The target was a putative transcriptional regulator from Desulfovibrionaceae, possibly a single domain of it.

Target sequence: MQSSIPTNLTHLSRQERLRIWMQRKGITFTALARELDVTPNAVSKLCHQSTMPTRRHAALLGLGVPVELLPTPCDLKTGPKPRVQQSQPE

Starting nanobody, numbered sequentially along the chain: QVQLVETGGGLVQAGGSLRLSCVASGGGFIIQTMGWFRQAPGKERDFVAGIEIGSGTTYYQDSVKGRFTISRDNAKNTVYLQMNSLKPEDTAVYYCKAVISPVSDPERLHFVWGRGTLVTVSS

Predicted complex (target, then binder):
């Protein structure tokens, strides 16, 4: 049973680091959405997934988003899917 | 204020070439990146190519790799898009785009758009 909460940045997810970077740069999902001609919810969703379409990935790199803060570029329709049952709560 | 002005659009036959230019003017800002987006009628705006002004690092949409080349001339505050082997599907309004930082607050990023230049590729 893990009860401690880390106080350093090594525990932050890629998505959390992206949000911090955006706050420091004064960039919102609304601003990125305008640049990509999509809704803010669509951009937020793209950035929270583990992969994103290569077209979107290239565009976000072109907007200056660091590559380490973006999902992996991937255009595969299907790929090996983990057979592990969801670790989500029931 | 930074302004972006595109030139070089026009009508060209498939297989042809065009060179677009984007000149940045204005002060009080550092230009971090410049690049190109395009939008065809009824379609969403699509990234084409970009360049980081400091490093010279370039980025391309897959559909234009090997056909389009982005370059810069820092002395003229200009970026170019050389478009070769043009196809009818490249027909769009091409917009220059810059990511800038105010000199007074260099951590913050802002986006600036040009007015666009029309490229028509006939078959």
């Amino acid at each position: 049973m893990q009860s401690s909460i880390p106080t350093n940045l090594t525990h932050l997810s890629r998505q959390e680091r992206l949000r911090i970077w955006m706050q420091r740069k004064g960039i919102t999902f609304t601003a990125l959405a305008r640049e990509l001609d999509v809704t803010p919810n669509a951009v937020s969703k793209l950035c929270h997934q583990s992969t994103m379409p290569t077209r979107r990935h290239a565009a976000l790199l072109g907007l200056g988003v660091p590559v380490e803060l973006l999902p992996t570029p991937c255009d595969l329709k299907t790929g090996p899917k983990p057979r592990v049952q969801q670790s989500q709560p029931e | 204020q930074v302004q972006l002005v595109e030139t070089g659009g026009g009508l060209v036959q498939a297989g042809g070439s065009l060179r677009l230019s984007c000149v940045a003017s204005g002060g009080g800002f550092i230009i971090q990146t410049m690049g190109w987006f395009r939008q065809a009628p009824g379609k969403e705006r699509d990234f084409v190519a970009g360049i980081e002004i400091g490093s010279g690092t370039t980025y391309y949409q897959d559909s234009v790799k090997g056909r389009f080349t982005i370059s810069r001339d820092n002395a003229k505050n200009t970026v170019y898009l050389q478009m070769n082997s043009l196809k009818p599907e490249d027909t769009a309004v091409y917009y220059c785009k810059a990511v800038i930082s105010p000199v007074s607050d260099p951590e913050r990023l802002h986006f600036v758009w040009g007015r666009g230049t029309l490229v028509t590729v006939s078959s």

Every structure and binding outcome here was predicted by computation, not measured.

For L109E, predicted binding to the target was far lower than for the starting design, the initial reference. The binder's L109, in CDR3, had rested against the target's W21, K25 and I27, with a hydrogen bond between its backbone and that of K25. The mutant had no reliable bound structure. Glutamate probably put a charge where the target offered mostly hydrocarbon, including the stem of K25.

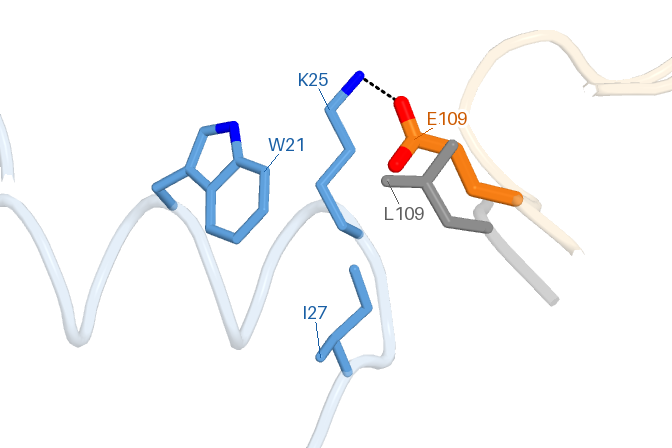
L109E beside the target's W21, K25 and I27, with the old side chain gray, the new one orange and target residues blue. Each close-up shows one of several predicted models, with close polar atoms joined by dashes; the text follows the consensus of the predictions, so the two can differ.

The outcome of S101T/L109E was a large predicted loss of binding, again without a dependable model of the complex. The binder's S101, also in CDR3, had made no consistent target contact. L109E had been very costly alone, so this said little about threonine except that it offered no rescue.

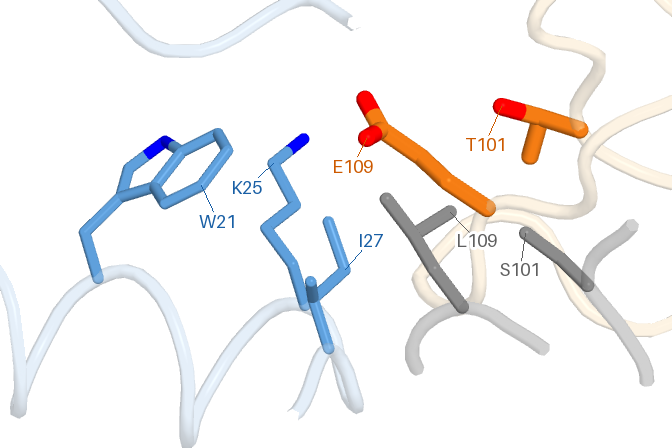
S101T/L109E, with the target's W21, K25 and I27.

The predicted affinity of L109S, set against the reference, came out far behind, and the mutant could not be placed with confidence. Serine is uncharged, so glutamate's charge was unlikely to be the whole story. A small polar side chain presumably left the target's W21 and I27 uncovered.

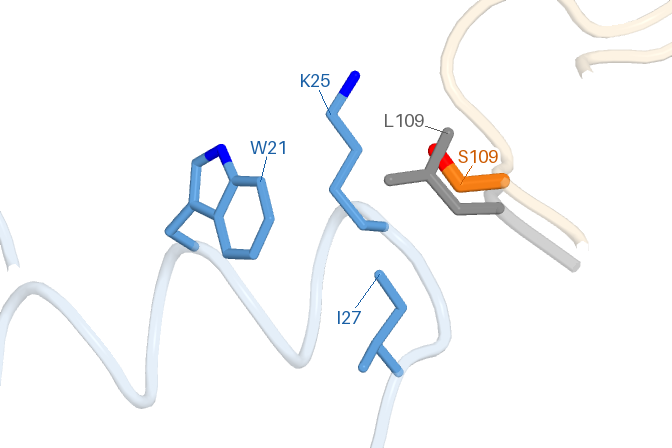
L109S near the target's W21, K25 and I27.

With K97F/F111N, predicted affinity fell sharply, leaving no trustworthy bound structure. In the binder's CDR3, K97 had formed a salt bridge with the target's E35, while F111 had lain against E35 and L63. The mutant gave up both a charge pair and a nonpolar ring, and their costs could not be separated.

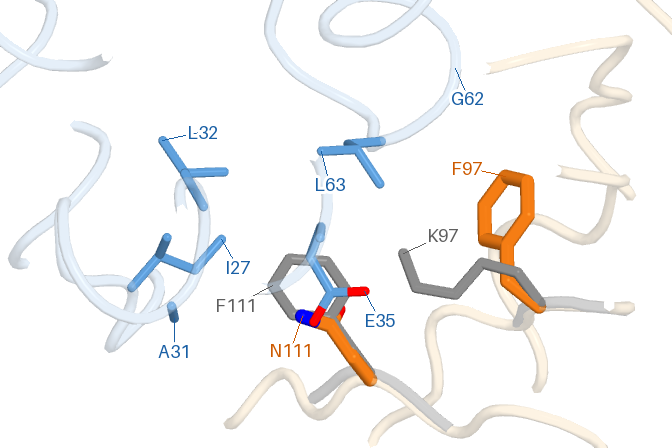
K97F/F111N laid onto the earlier pose, with the target's I27, A31, L32, E35, G62 and L63.

For E107M/R108W, modelled binding was much lower, and no convincing complex emerged. The binder's E107 had been salt-bridged to the target's K25, whereas its CDR3 neighbour R108 only grazed K25 and G26. Losing the charge pair or adding a bulky ring might have unsettled the loop.

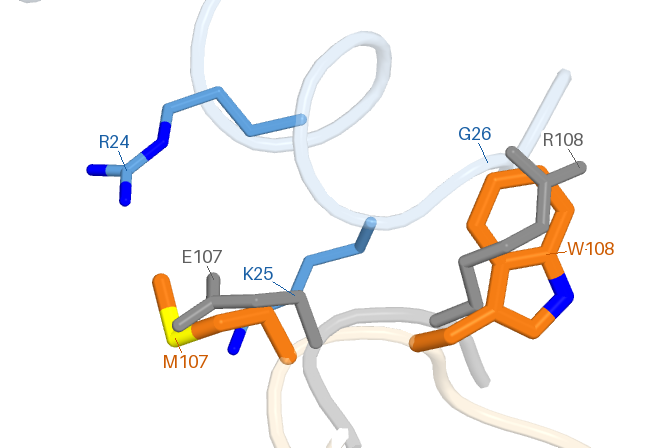
E107M/R108W beside the target's R24, K25 and G26.

L109K resulted in a large loss of predicted binding and an uncertain placement on the target. Lysine has a long hydrocarbon stem, but its positive tip would lie near the target's K25. With either charge faring badly, the site appeared to prefer a sizeable neutral side chain.

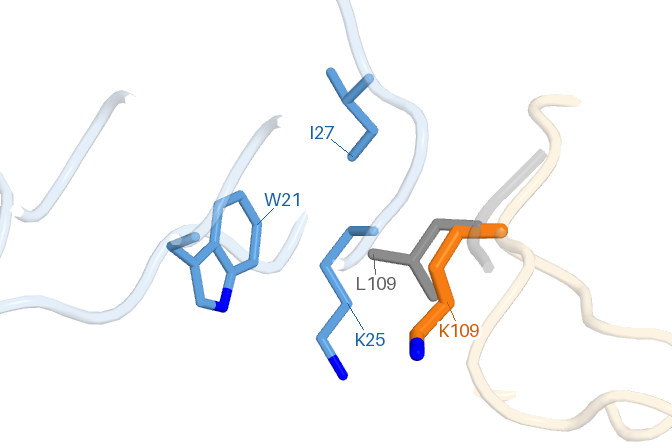
L109K laid onto the earlier pose, with the target's W21, K25 and I27.

Set against the reference, R108W/F111L came out far behind in predicted affinity, with no reliable binding arrangement. Leucine kept binder position 111 nonpolar but lacked the flat ring that had met the target's E35 and L63. Since R108W had already appeared in another poor mutant, either mutation could have been responsible.

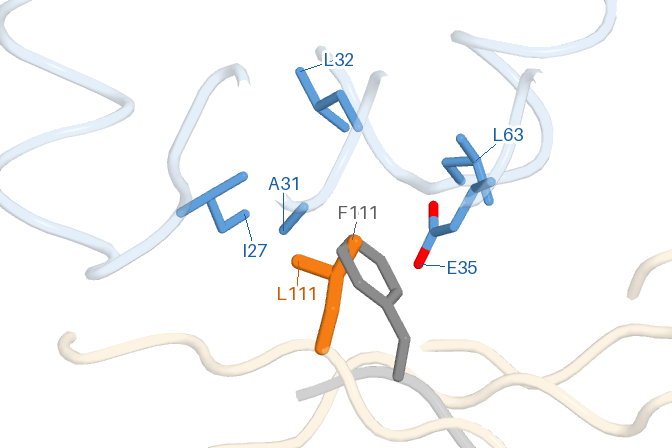
F111L among the target's I27, A31, L32, E35 and L63.

With L109Y, predicted affinity improved over the reference. Tyrosine kept the packing against the target's W21 and K25 and the backbone hydrogen bond to K25, while trading contact with I27 for G64. Its broad, neutral ring probably covered this patch more fully than leucine had. L109Y became the new reference.

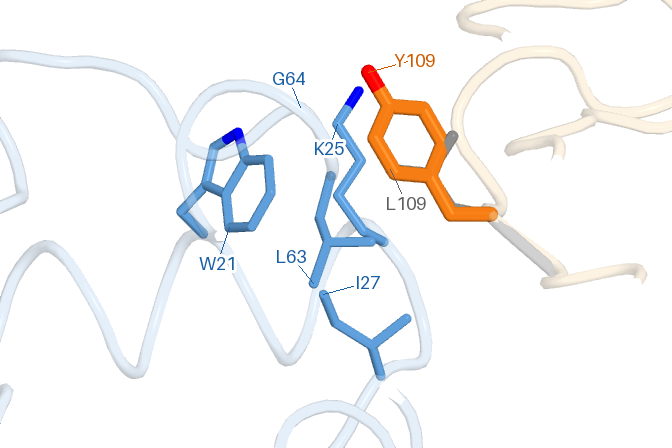
L109Y with the target's W21, K25, I27, L63 and G64.

For R108L/Y109P, predicted binding was far lower, and the complex could not be modelled with confidence. The binder's R108 had been resting on the target's G26. Proline removed the ring that covered the target's W21, and it also constrains the backbone and lacks an amide hydrogen, which may have disrupted the pairing with K25. The share due to R108L was unknown.

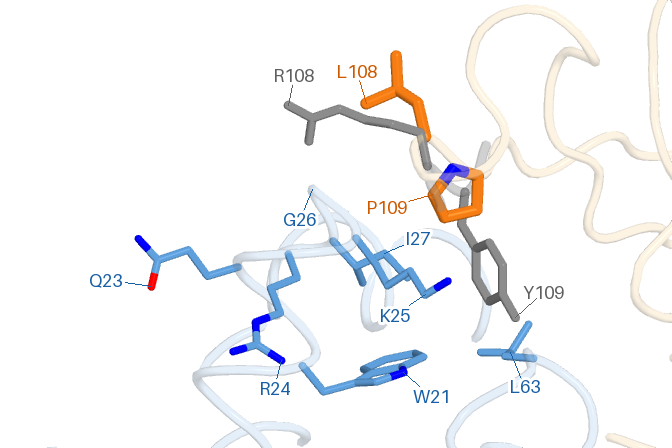
R108L/Y109P near the target's W21, R24, K25, G26 and I27.

The outcome of Y59V/F111I was a steep drop in predicted binding, with no dependable bound structure. The binder's Y59, in CDR2, had leaned on the target's L61, and F111 on I27, E35 and L63. Both replacements were smaller and branched near the backbone, so either might have left a gap despite being hydrophobic.

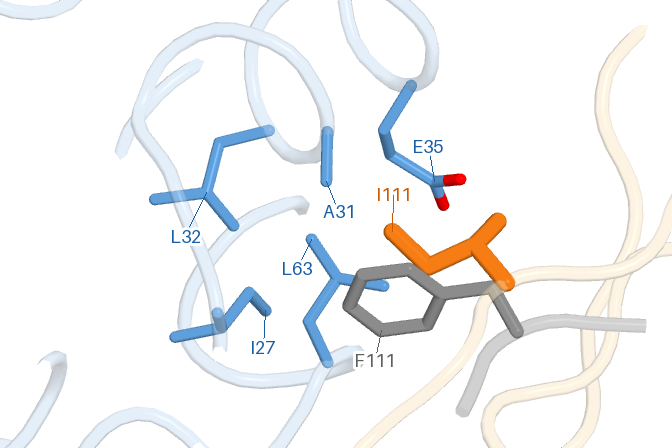
F111I with the target's I27, A31, L32, E35 and L63.

The predicted affinity of Y59I/K97N came out ahead of the reference. The binder's I59 kept contact with the target's L61 and added A58, a plausible match of aliphatic side chain to nonpolar helix surface. N97 lost the salt bridge to the target's E35 and only brushed L63, against which K97 had packed. Neither mutation could be credited alone, but that salt bridge was evidently dispensable, and so was the ring at 59. Both mutations joined L109Y in the reference.

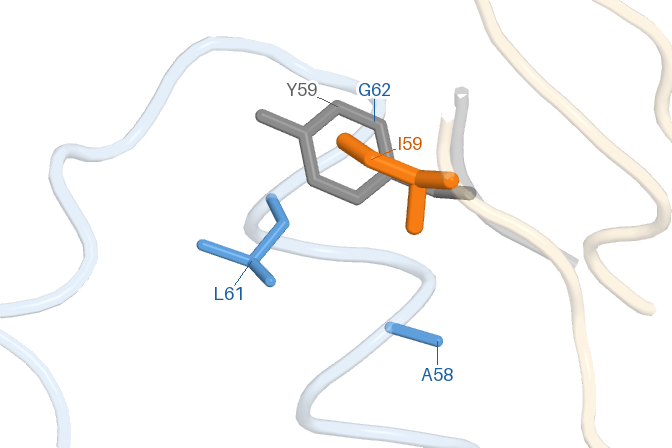
Y59I beside the target's A58, L61 and G62.

With Y109S/F111D, predicted affinity was greatly diminished and no credible complex remained. The binder lost both Y109, on the target's W21, K25 and G64, and F111, now seated against I27, L32, E35 and L63. Serine at 109 had already fared badly alone, and aspartate would bring a negative charge into a greasy site next to E35.

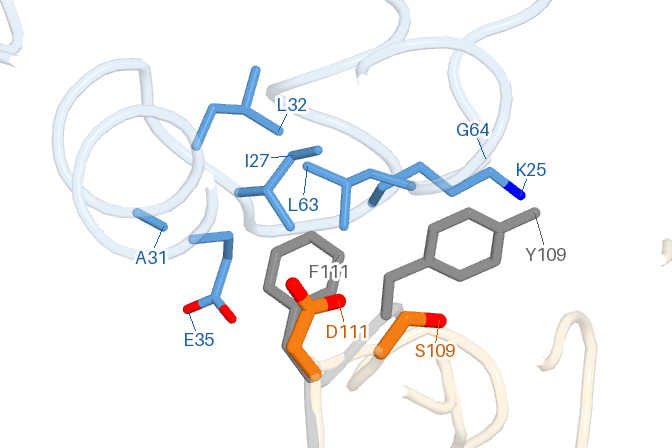
Y109S/F111D laid onto the earlier pose, with the target's K25, I27, L32, E35, L63 and G64.

For N97D/F111Y, computed binding was much lower, and the binder's placement was unreliable. The binder's N97 had made little contact, but aspartate there might repel the target's E35. Tyrosine kept the ring at 111 yet added a hydroxyl that may have been hard to accommodate near the target's I27, L32 and L63.

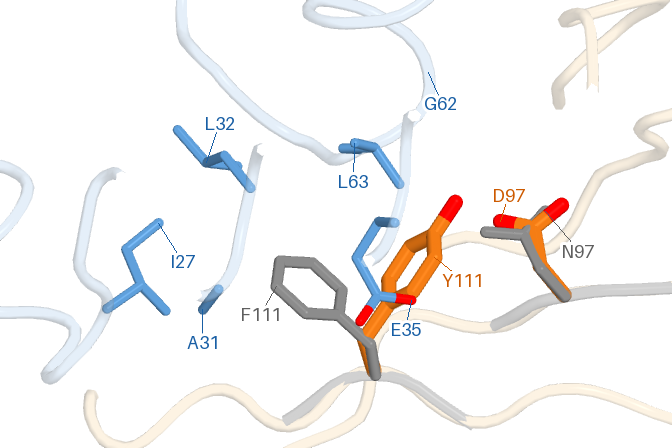
N97D/F111Y laid onto the earlier pose, with the target's I27, L32, E35 and L63.

Y109F/F111Y led to a large predicted loss of binding. The binder shifted on the target, and neither new ring held a consistent contact, although the mutations merely removed a hydroxyl at 109 and added one at 111. F111Y was shared with the previous mutant, making it the stronger suspect, though a role for the hydroxyl of Y109 could not be excluded.

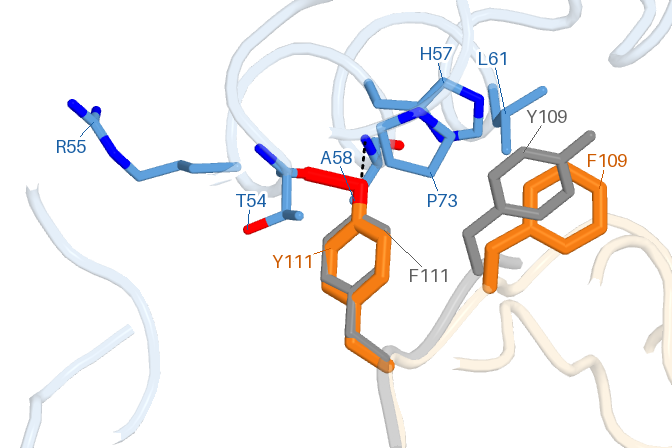
Y109F/F111Y, with the old binder laid onto the new pose near the target's T54, R55, H57, A58, L61 and P73.

The modelled affinity of N97H/E107S, set against the reference, came out ahead. The binder's H97 formed a hydrogen bond to the target's E35, which N97 had not done. E107 had by now been making a backbone hydrogen bond to the target's K25, and S107 only skimmed R24 and K25. Elsewhere, the binder's framework residue R45 gained a hydrogen bond to the backbone of the target's R34 and packed against D37. These gains plausibly outweighed the loosening at 107, although the mutations were not tested separately. Both were carried into the reference.

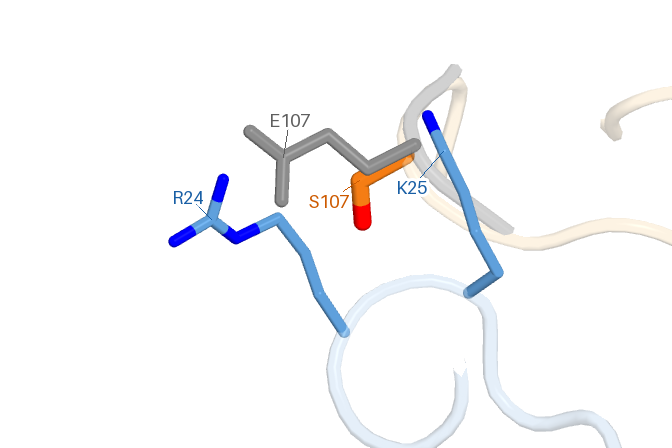
E107S near the target's R24 and K25.

With S107R/F111L, predicted affinity dropped far below the reference. The binder's R107 regained the backbone hydrogen bond to the target's K25 but brought a positive charge close to R24. L111 kept contact with the target's E35 while losing I27, L32 and L63. The binder's H97 and Y109 picked up L63 and I27 respectively, but R45 lost its hold on the target's R34, E35 and D37. Charge repulsion and a poorly filled hydrophobic site probably both contributed, and neither mutation was kept.

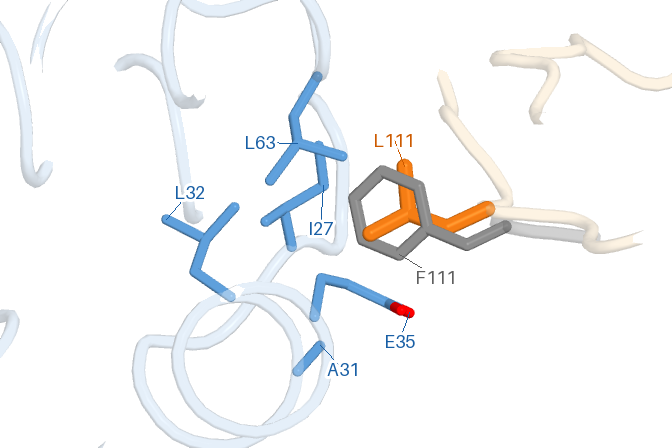
F111L against the target's I27, A31, L32, E35 and L63.

The best design overall was Y59I/K97H/E107S/L109Y, with a confidently modelled interface and predicted binding far better than at the start.

Final sequence: QVQLVETGGGLVQAGGSLRLSCVASGGGFIIQTMGWFRQAPGKERDFVAGIEIGSGTTIYQDSVKGRFTISRDNAKNTVYLQMNSLKPEDTAVYYCHAVISPVSDPSRYHFVWGRGTLVTVSS

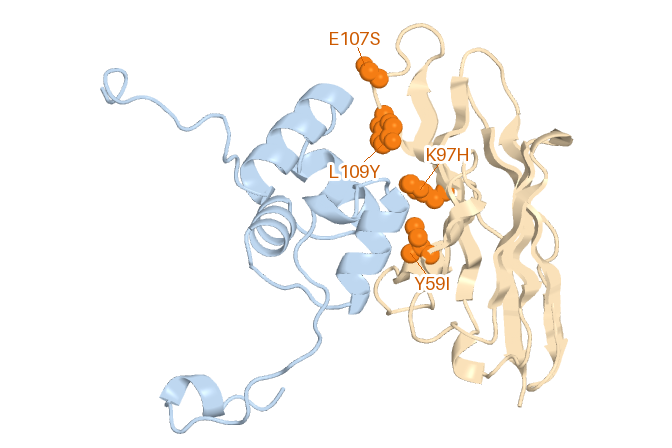
The final complex, with the target pale blue, the binder pale orange and the side chains that differ from the start as orange spheres.

The predictions favored a binder that covered the target's nonpolar patches with well-fitted CDR3 side chains. Position 109 called for a large neutral residue, best of all tyrosine, lying on the target's W21, K25 and G64 while its backbone paired with K25. Position 111 appeared to need phenylalanine against the target's I27, L32, E35 and L63. Every mutant that replaced it fared far worse, though each carried a second mutation.

Around these, the favored design had isoleucine at 59 on the target's A58 and L61, a hydrogen-bonding histidine at 97 facing E35, and a small neutral serine at 107. The binder's unmutated F37, F47 and V99 covered the target's L36, A58, A59, G62 and L63, while its E44 paired with the target's R56, its W113 with E35, and its R45 with the backbone of R34 and E35.

The predictions argued most clearly against charged or small polar side chains at binder position 109. On evidence from paired mutations only, they also discouraged proline there, any substitute for F111, replacing R108 with tryptophan or leucine, an acid at 97 near the target's E35, and arginine at 107 beside the target's R24.